# Fitting a nanobody to a ferredoxin surface

How do you hold on to a surface that is part helix, part strand and part loop? The chemical problem here was to cover exposed hydrocarbon and aromatic groups while leaving the backbone and the nearby charges with suitable polar partners. That surface belonged to a (2Fe-2S) ferredoxin domain-containing protein from Galactobacillus timonensis.

Here is the target: MINVEICIGSACYVKGSSRIVEIMKEMVADHHWEDRVSLKGAFCMKACQAGMGLGVRVNGELLDGVTLENARSLVEAKVQELMV

And here is the starting nanobody: EVQLVESGGGVVQPGGSLRLSCAASGFTSDISIMYWYRQAAGIERELIASIDSLGNPAYVKSVKGRFTISRDNSENTMYLQMNSLRAEDTGLYYCAKIEFDDSDLVDFLRPNYIYWGQGTLVTVSS

This is the structural model for those sequences.
Amino acid sequence: MINVEICIGSACYVKGSSRIVEIMKEMVADHHWEDRVSLKGAFCMKACQAGMGLGVRVNGELLDGVTLENARSLVEAKVQELMV
Amino acid sequence: EVQLVESGGGVVQPGGSLRLSCAASGFTSDISIMYWYRQAAGIERELIASIDSLGNPAYVKSVKGRFTISRDNSENTMYLQMNSLRAEDTGLYYCAKIEFDDSDLVDFLRPNYIYWGQGTLVTVSS
């Protein structure tokens, strides 16, 4: 099970995490990954506020530079790499 | 039995103020994040403000400085104070609440992770 976590803190959500949630749900549905990928929201109390992009973690690793434009491709690549 | 009920909408002139309320009932968890969304005619529903269970608010740029979100946990009620209202603020205002699982996480792949109210109409017109 590959864990994808999206920051749902107030600041992250208004910056775009709400849109990231929908993008990730589409990604999981398109690949039929419901049995392989966990998609959860977490309180992000940490560095996602520091201008490092939108808060997305894959298996605990915070992805750098996540935007609405690149979120799907970055997460897809990471998930596929972990599936081997 | 889970309900979110908005109130406080109405007709107001530009520059005026309104205070919206969202009463929450039937929820089993005190940990939550609550939101205000609005929807103008012909447009998708847009997020405008959020407040977490710790009371930390956040706002989109178009309302920051004019709107204030707050919550009263003792009454399970969230508020939106809207000042300096403009014609473009006209729309149906919804509150929403996210459901947490047993691990204090939100499972976005569950069909019922978010709850919506019925909406309250705000009309700003001269």

Every structure and outcome that follows came from computational prediction, and nothing was measured at the bench. A script chose the edits and applied each trial to the running best. I will number residues sequentially along each chain, so set standard antibody numbering aside. CDR1, CDR2 and CDR3 are the binder's variable loops.

## 1. Y35I

We begin in CDR1 with Y35I, which ranked far higher than the starting design. Both the tyrosine and the isoleucine lay against target Y13, so look at the neighbors. Binder I33 now reached Y13, binder Y37 hydrogen-bonded to it, and binder L54 met target M45. In exchange, binder I33 let go of target F43, and binder V106 of target I8.

My reading is that the smaller side chain left room for other residues to gather around the target's ring. This variant became the running best.

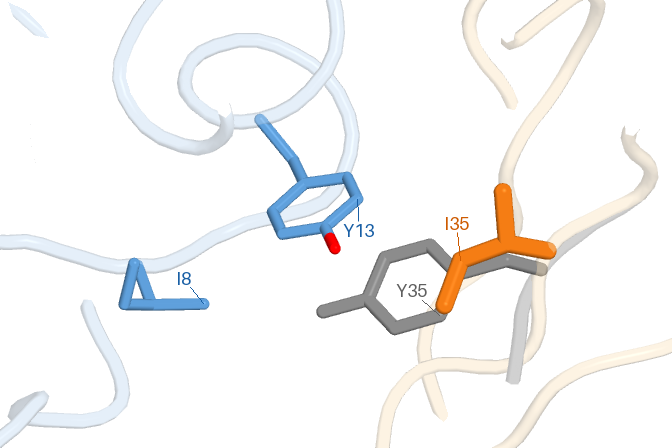
Y35I beside target I8 and Y13, with the old side chain in gray, the new one in orange and target residues in blue. Dashes in these pictures mark polar contacts in a single prediction; the text follows the consensus of the predictions, so the two can differ.

## 2. F100I + D107A

Next came F100I + D107A in CDR3, and the predicted effect was strongly negative. Binder F100 had spanned target I8, A42 and F43, whereas isoleucine reached only F43. Binder position 107 merely grazed target L39 and K40, as aspartate or as alanine.

The backbone hydrogen bond between binder D104 and target F43 also disappeared, as did the packing of binder V106 against target G41. The loop may have been seated less well, but we cannot assign that to either edit alone. Neither was kept.

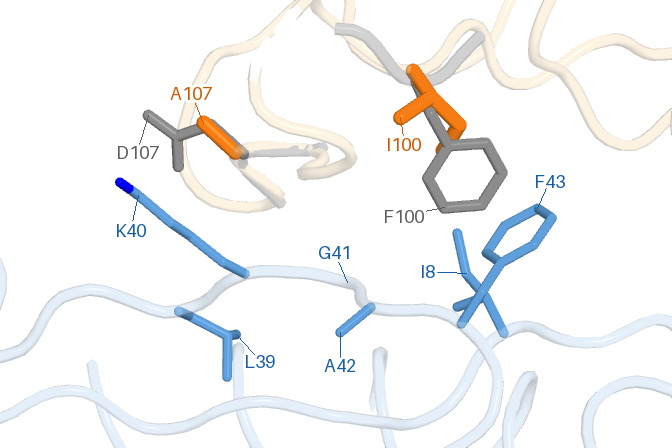
F100I + D107A with target I8, L39, K40, G41, A42 and F43.

## 3. I31W + L109I

The pair I31W + L109I underperformed badly in silico and was set aside. Tryptophan at binder position 31 touched target F43, just as isoleucine had. In CDR3, however, L109 had rested against target V28 and L39, and its replacement only skimmed L39.

Remember that leucine and isoleucine are isomers, with isoleucine branching closer to the backbone. That difference in shape may have cost the packing, although the bulky tryptophan could have carried a penalty too.

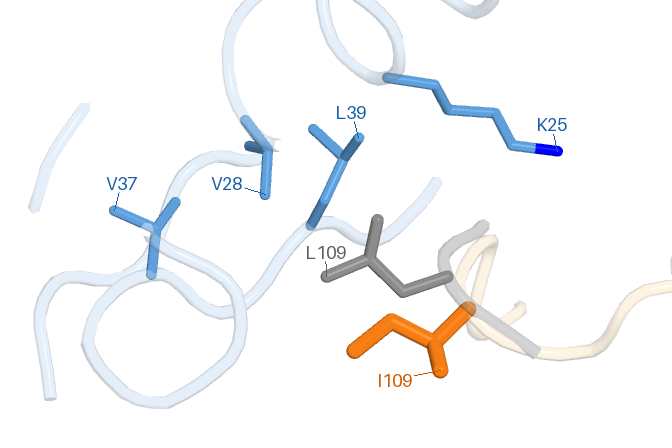
L109I with target K25, V28, V37 and L39.

## 4. I31M + L105W

With I31M + L105W, the design ranked lower than the running best. Methionine preserved the contact with target F43. Binder L105 had covered target K40 and A42, while tryptophan covered K40 and E5.

Binder I33 picked up target S10, but binder L54 left target M45, and CDR3 again lost its backbone bond to target F43 and its V106 packing against target G41. Perhaps the large indole displaced the loop, though it was never tested alone. Both edits were dropped.

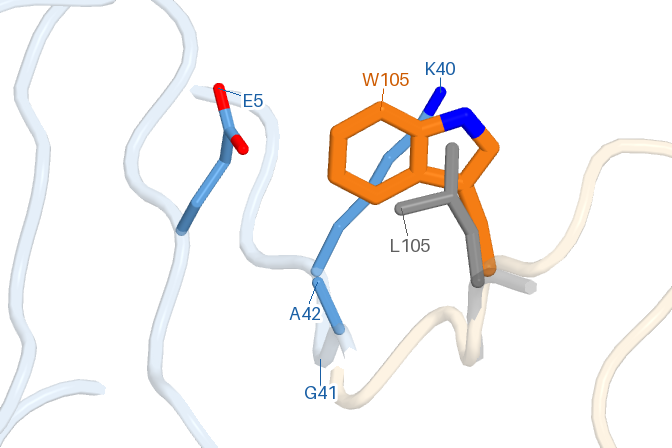
L105W with target E5, K40, G41 and A42.

## 5. V106Q

A single CDR3 edit, V106Q, was predicted to destabilize the complex substantially. Valine had done two jobs at target G41, forming a backbone-to-backbone hydrogen bond and nestling against the residue. Glutamine retained only the hydrogen bond.

Because glycine has no side chain, a compact hydrophobic group can lie close to its backbone. A longer, flexible amide was probably a poor substitute for that fit. Valine stayed.

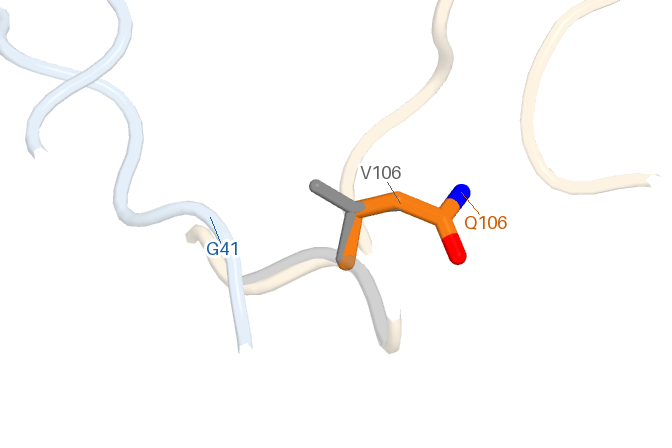
V106Q next to target G41.

## 6. L105H + D107E

What about L105H + D107E? The pair was expected to reduce affinity and was not retained. Yet histidine kept leucine's contacts with target K40 and A42 and added a hydrogen bond to target E5. Glutamate formed a salt bridge with target K40, which aspartate had hardly reached. The only contact lost was between binder A58 and target S10.

These contacts do not readily explain the result. One possibility is that the new polar interactions failed to repay the cost of stripping water from their partners.

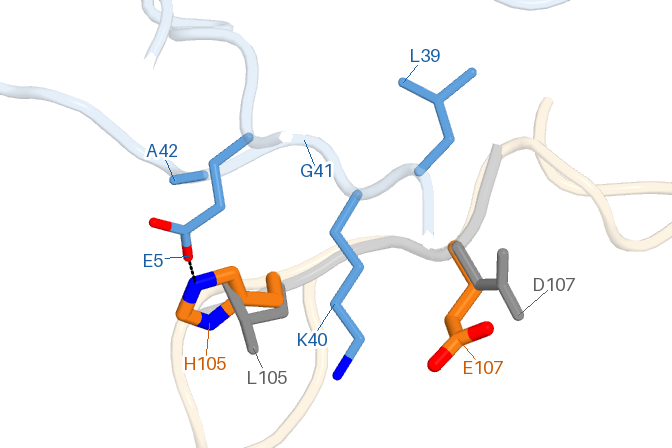
L105H + D107E with target E5, L39, K40, G41 and A42.

## 7. F100Y

F100Y added just a hydroxyl group, and its predicted effect was negative. The ring still met target I8 and F43 but no longer A42. Around it, binder I33, V106 and D107 gained contacts with target S10, I8 and K40, respectively. Meanwhile, target F43 lost both binder I31 and its backbone bond to binder D104, and target M45 lost binder L54.

Accommodating the hydroxyl seems to have required an unfavorable rearrangement. The running best kept its phenylalanine.

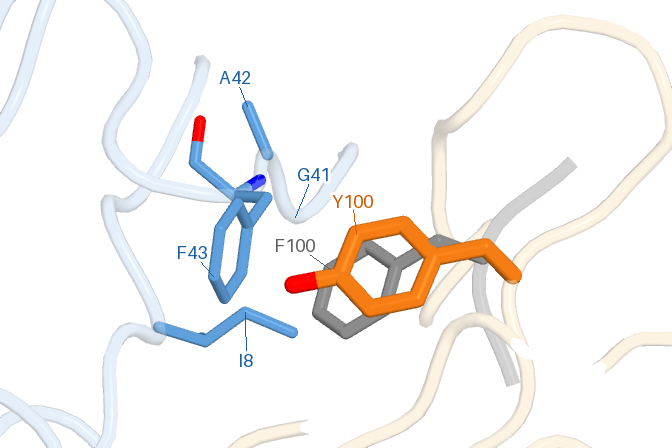
F100Y with target I8, G41, A42 and F43.

## 8. Y113R

Farther along CDR3, Y113R ranked far lower and was discarded. Tyrosine had hydrogen-bonded to E22 and K25 on a target helix while also lying against K25. The variant could not be placed reliably, so I cannot tell you what arginine touched.

You might have expected arginine to suit the glutamate. But it would also have brought positive charge near the lysine and removed an aromatic surface, either of which could have hurt.

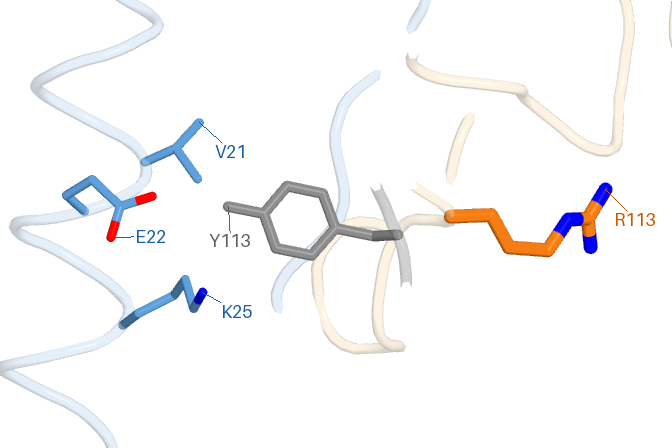
Y113R laid onto the earlier design's pose, with target V21, E22 and K25.

## 9. F108N

The edit F108N was expected to reduce affinity sharply. Binder F108 had sat among target I6, I8, V21, L39, K40 and G41, with its backbone hydrogen-bonded to that of L39. With asparagine, the prediction gave no trustworthy arrangement of the complex.

The old surroundings were largely hydrophobic, so a reasonable inference is that a small polar amide could neither fill the space nor find partners there. The running best was unchanged.

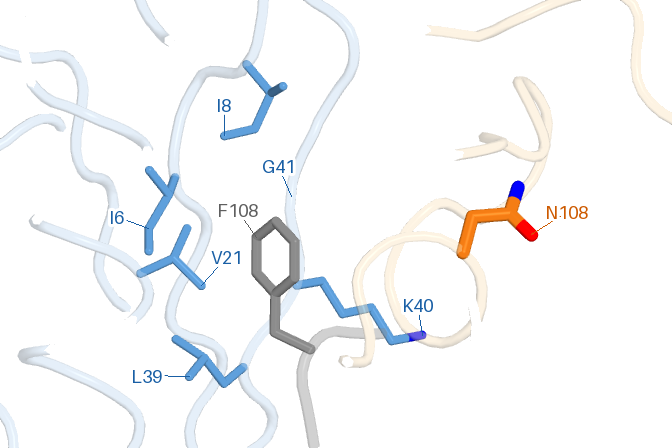
F108N laid onto the earlier design's pose, with target I6, I8, V21, L39, K40 and G41.

## 10. I35K + F108V

Combining I35K + F108V gave a design that underperformed by a wide margin in silico. Its binding geometry was too uncertain to read new contacts from it.

Lysine put a charge where binder I35 had met target Y13. Valine kept binder position 108 hydrophobic but may have been too short to reach into the patch around target V21 and L39. Either edit, or both, could have been responsible, and neither went forward.

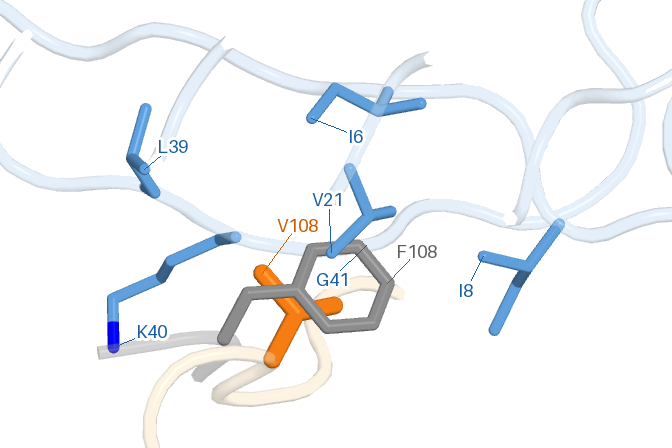
F108V with target I6, I8, V21, L39, K40 and G41.

## 11. D52S + Y59V

Now to CDR2, where D52S + Y59V was predicted to stabilize the complex. Serine lay against target F43, as aspartate had, and binder position 59 stayed at the fringe of target V14. No new contacts appeared. In fact, binder L54, A58 and F100 lost touch with target M45, S10 and A42, respectively.

So the contacts leave this gain unexplained. Removing a negative charge beside a nonpolar ring may have helped, but the edits were never separated. Both entered the running best, joining Y35I.

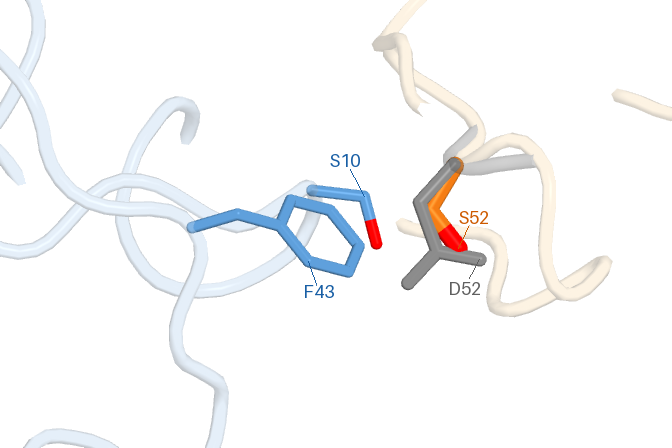
D52S with target S10 and F43.

## 12. I31S + I33M

Back in CDR1, I31S + I33M ranked lower and was not carried forward. Serine scarcely reached target F43, which binder I31 had helped to cover. Methionine at binder position 33 kept target I8 and Y13 and traded G9 for S10, while binder D104 gained packing against target F43.

The loss of hydrophobic cover from position 31 is a plausible cause, though the more flexible methionine may also have contributed.

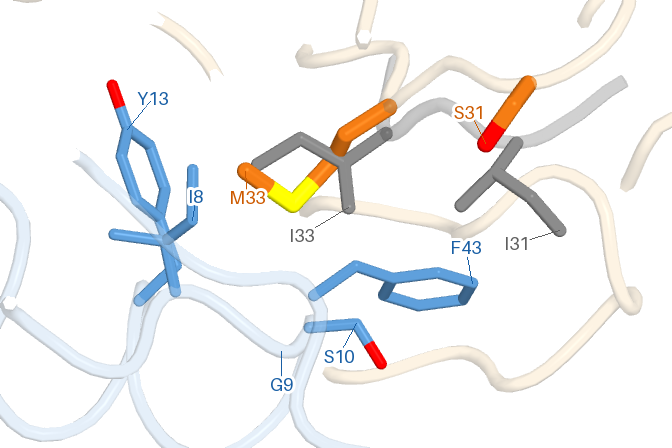
I31S + I33M with target I8, G9, S10, Y13 and F43.

## 13. F100K

F100K exchanged a ring for a charged chain, and the predicted effect was roughly neutral. Lysine held on to target F43 but lost I8. Binder V106 picked up both of those residues, and binder I33 also reached F43. Conversely, binder S52 and L54 left that ring, and the backbone bond from binder D104 was lost.

Neighbors may have compensated, with lysine's methylene groups supplying some nonpolar surface. In this background, at least, position 100 did not have to be aromatic. With no gain, the running best retained F100.

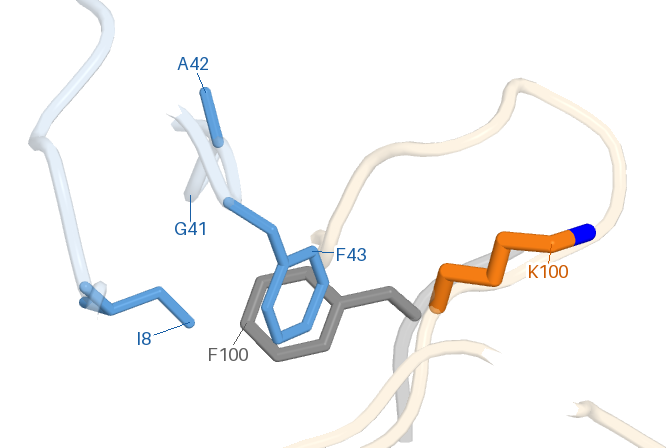
F100K with target I8, G41, A42 and F43.

## 14. F108L

Then came F108L, which outperformed the running best in silico and replaced it. Leucine kept the contacts with target V21, L39, K40 and G41, including the backbone bond to L39. It gave up target I8, which binder I98 now touched. Binder F100 regained target A42, while binder S50 lost its hydrogen bond to the backbone of target S10.

Think back to the other residues tried here. Leucine is nonpolar, unlike asparagine, and longer than valine. It may have filled enough of the site while letting CDR3 settle more comfortably than phenylalanine did.

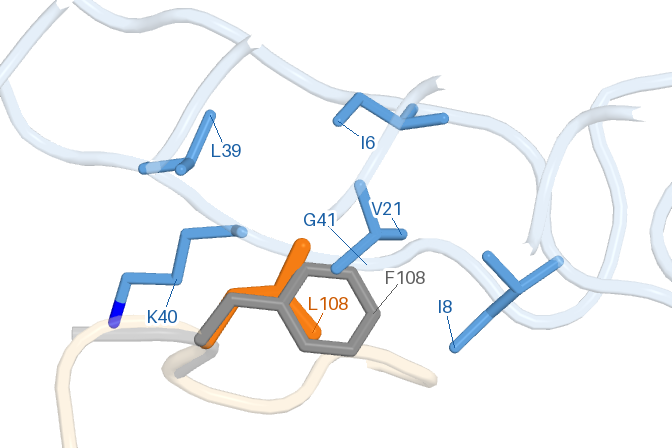
F108L with target I6, I8, V21, L39, K40 and G41.

## 15. I51L + V106Q

For I51L + V106Q, the predicted effect was large and negative, so the pair was dropped. Binder position 51 only brushed target S10 with either side chain. Glutamine once more preserved the backbone bond to target G41 while losing valine's close packing there.

Since V106Q alone had produced a similar result, it was the likelier cause, although I51L had no test of its own.

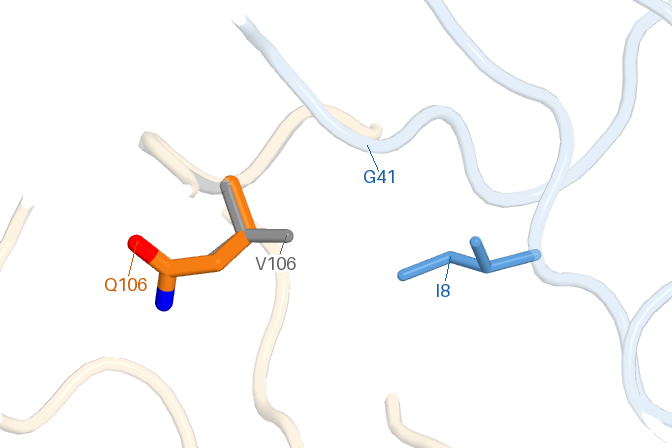
V106Q with target I8 and G41.

## 16. I51V

Shortening a CDR2 side chain with I51V left the ranking essentially unchanged. Valine, like isoleucine, made only glancing contact with target S10, so the missing carbon had probably contributed little to the interface. The running best kept I51.

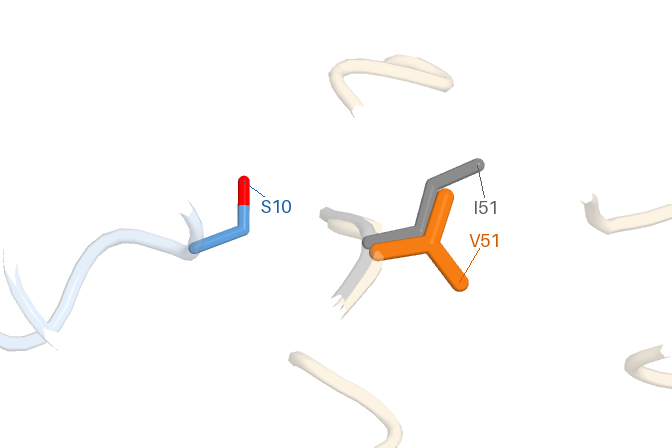
I51V near target S10.

## What the predictions favored

The overall best was the design from trial 14, carrying Y35I + D52S + Y59V + F108L. It ranked far higher than the start, and its interface was predicted with confidence.

Here is its sequence: EVQLVESGGGVVQPGGSLRLSCAASGFTSDISIMIWYRQAAGIERELIASISSLGNPAVVKSVKGRFTISRDNSENTMYLQMNSLRAEDTGLYYCAKIEFDDSDLVDLLRPNYIYWGQGTLVTVSS

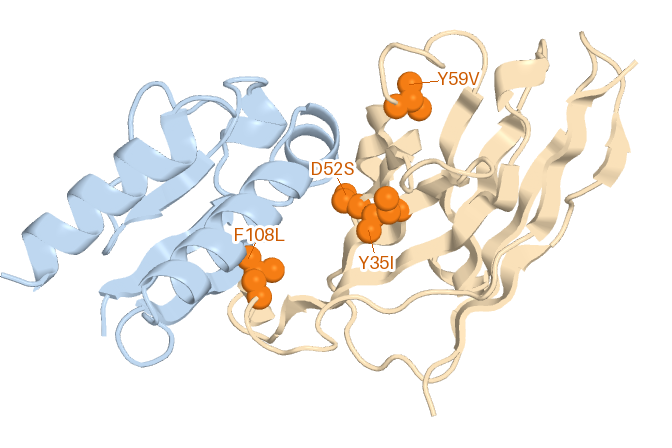
The whole final complex, with the target in pale blue, the binder in pale orange and the side chains of Y35I + D52S + Y59V + F108L as orange spheres.

So what did this target want? The predictions favored a CDR3 that formed backbone hydrogen bonds with target L39, G41 and F43 and surrounded them with well-fitted hydrophobic side chains. On the binder, that meant valine at 106 and leucine, ahead of phenylalanine, at 108. Leucines at 105 and 109 also appeared suitable, though that evidence came from paired edits. Binder Y113 supplied a ring and a hydroxyl to the charged helix surface at target E22 and K25.

Around the target's aromatic residues, the predictions favored modestly sized partners. Target Y13 was better served by isoleucine than tyrosine at binder position 35, with binder Y37 providing a hydrogen bond. Target F43 was surrounded by binder I31, I33, S52, L54 and F100. The benefit of binder S52 was seen only together with V59, while position 100 tolerated lysine and position 51 tolerated valine.

What the predictions argued against was a polar amide at binder position 106 or 108, arginine at 113 and tyrosine at 100. Variants that brought in a tryptophan or an extra salt bridge also ranked lower. For this surface, they favored keeping the backbone pairing and matching the shape of each nonpolar side chain to its site.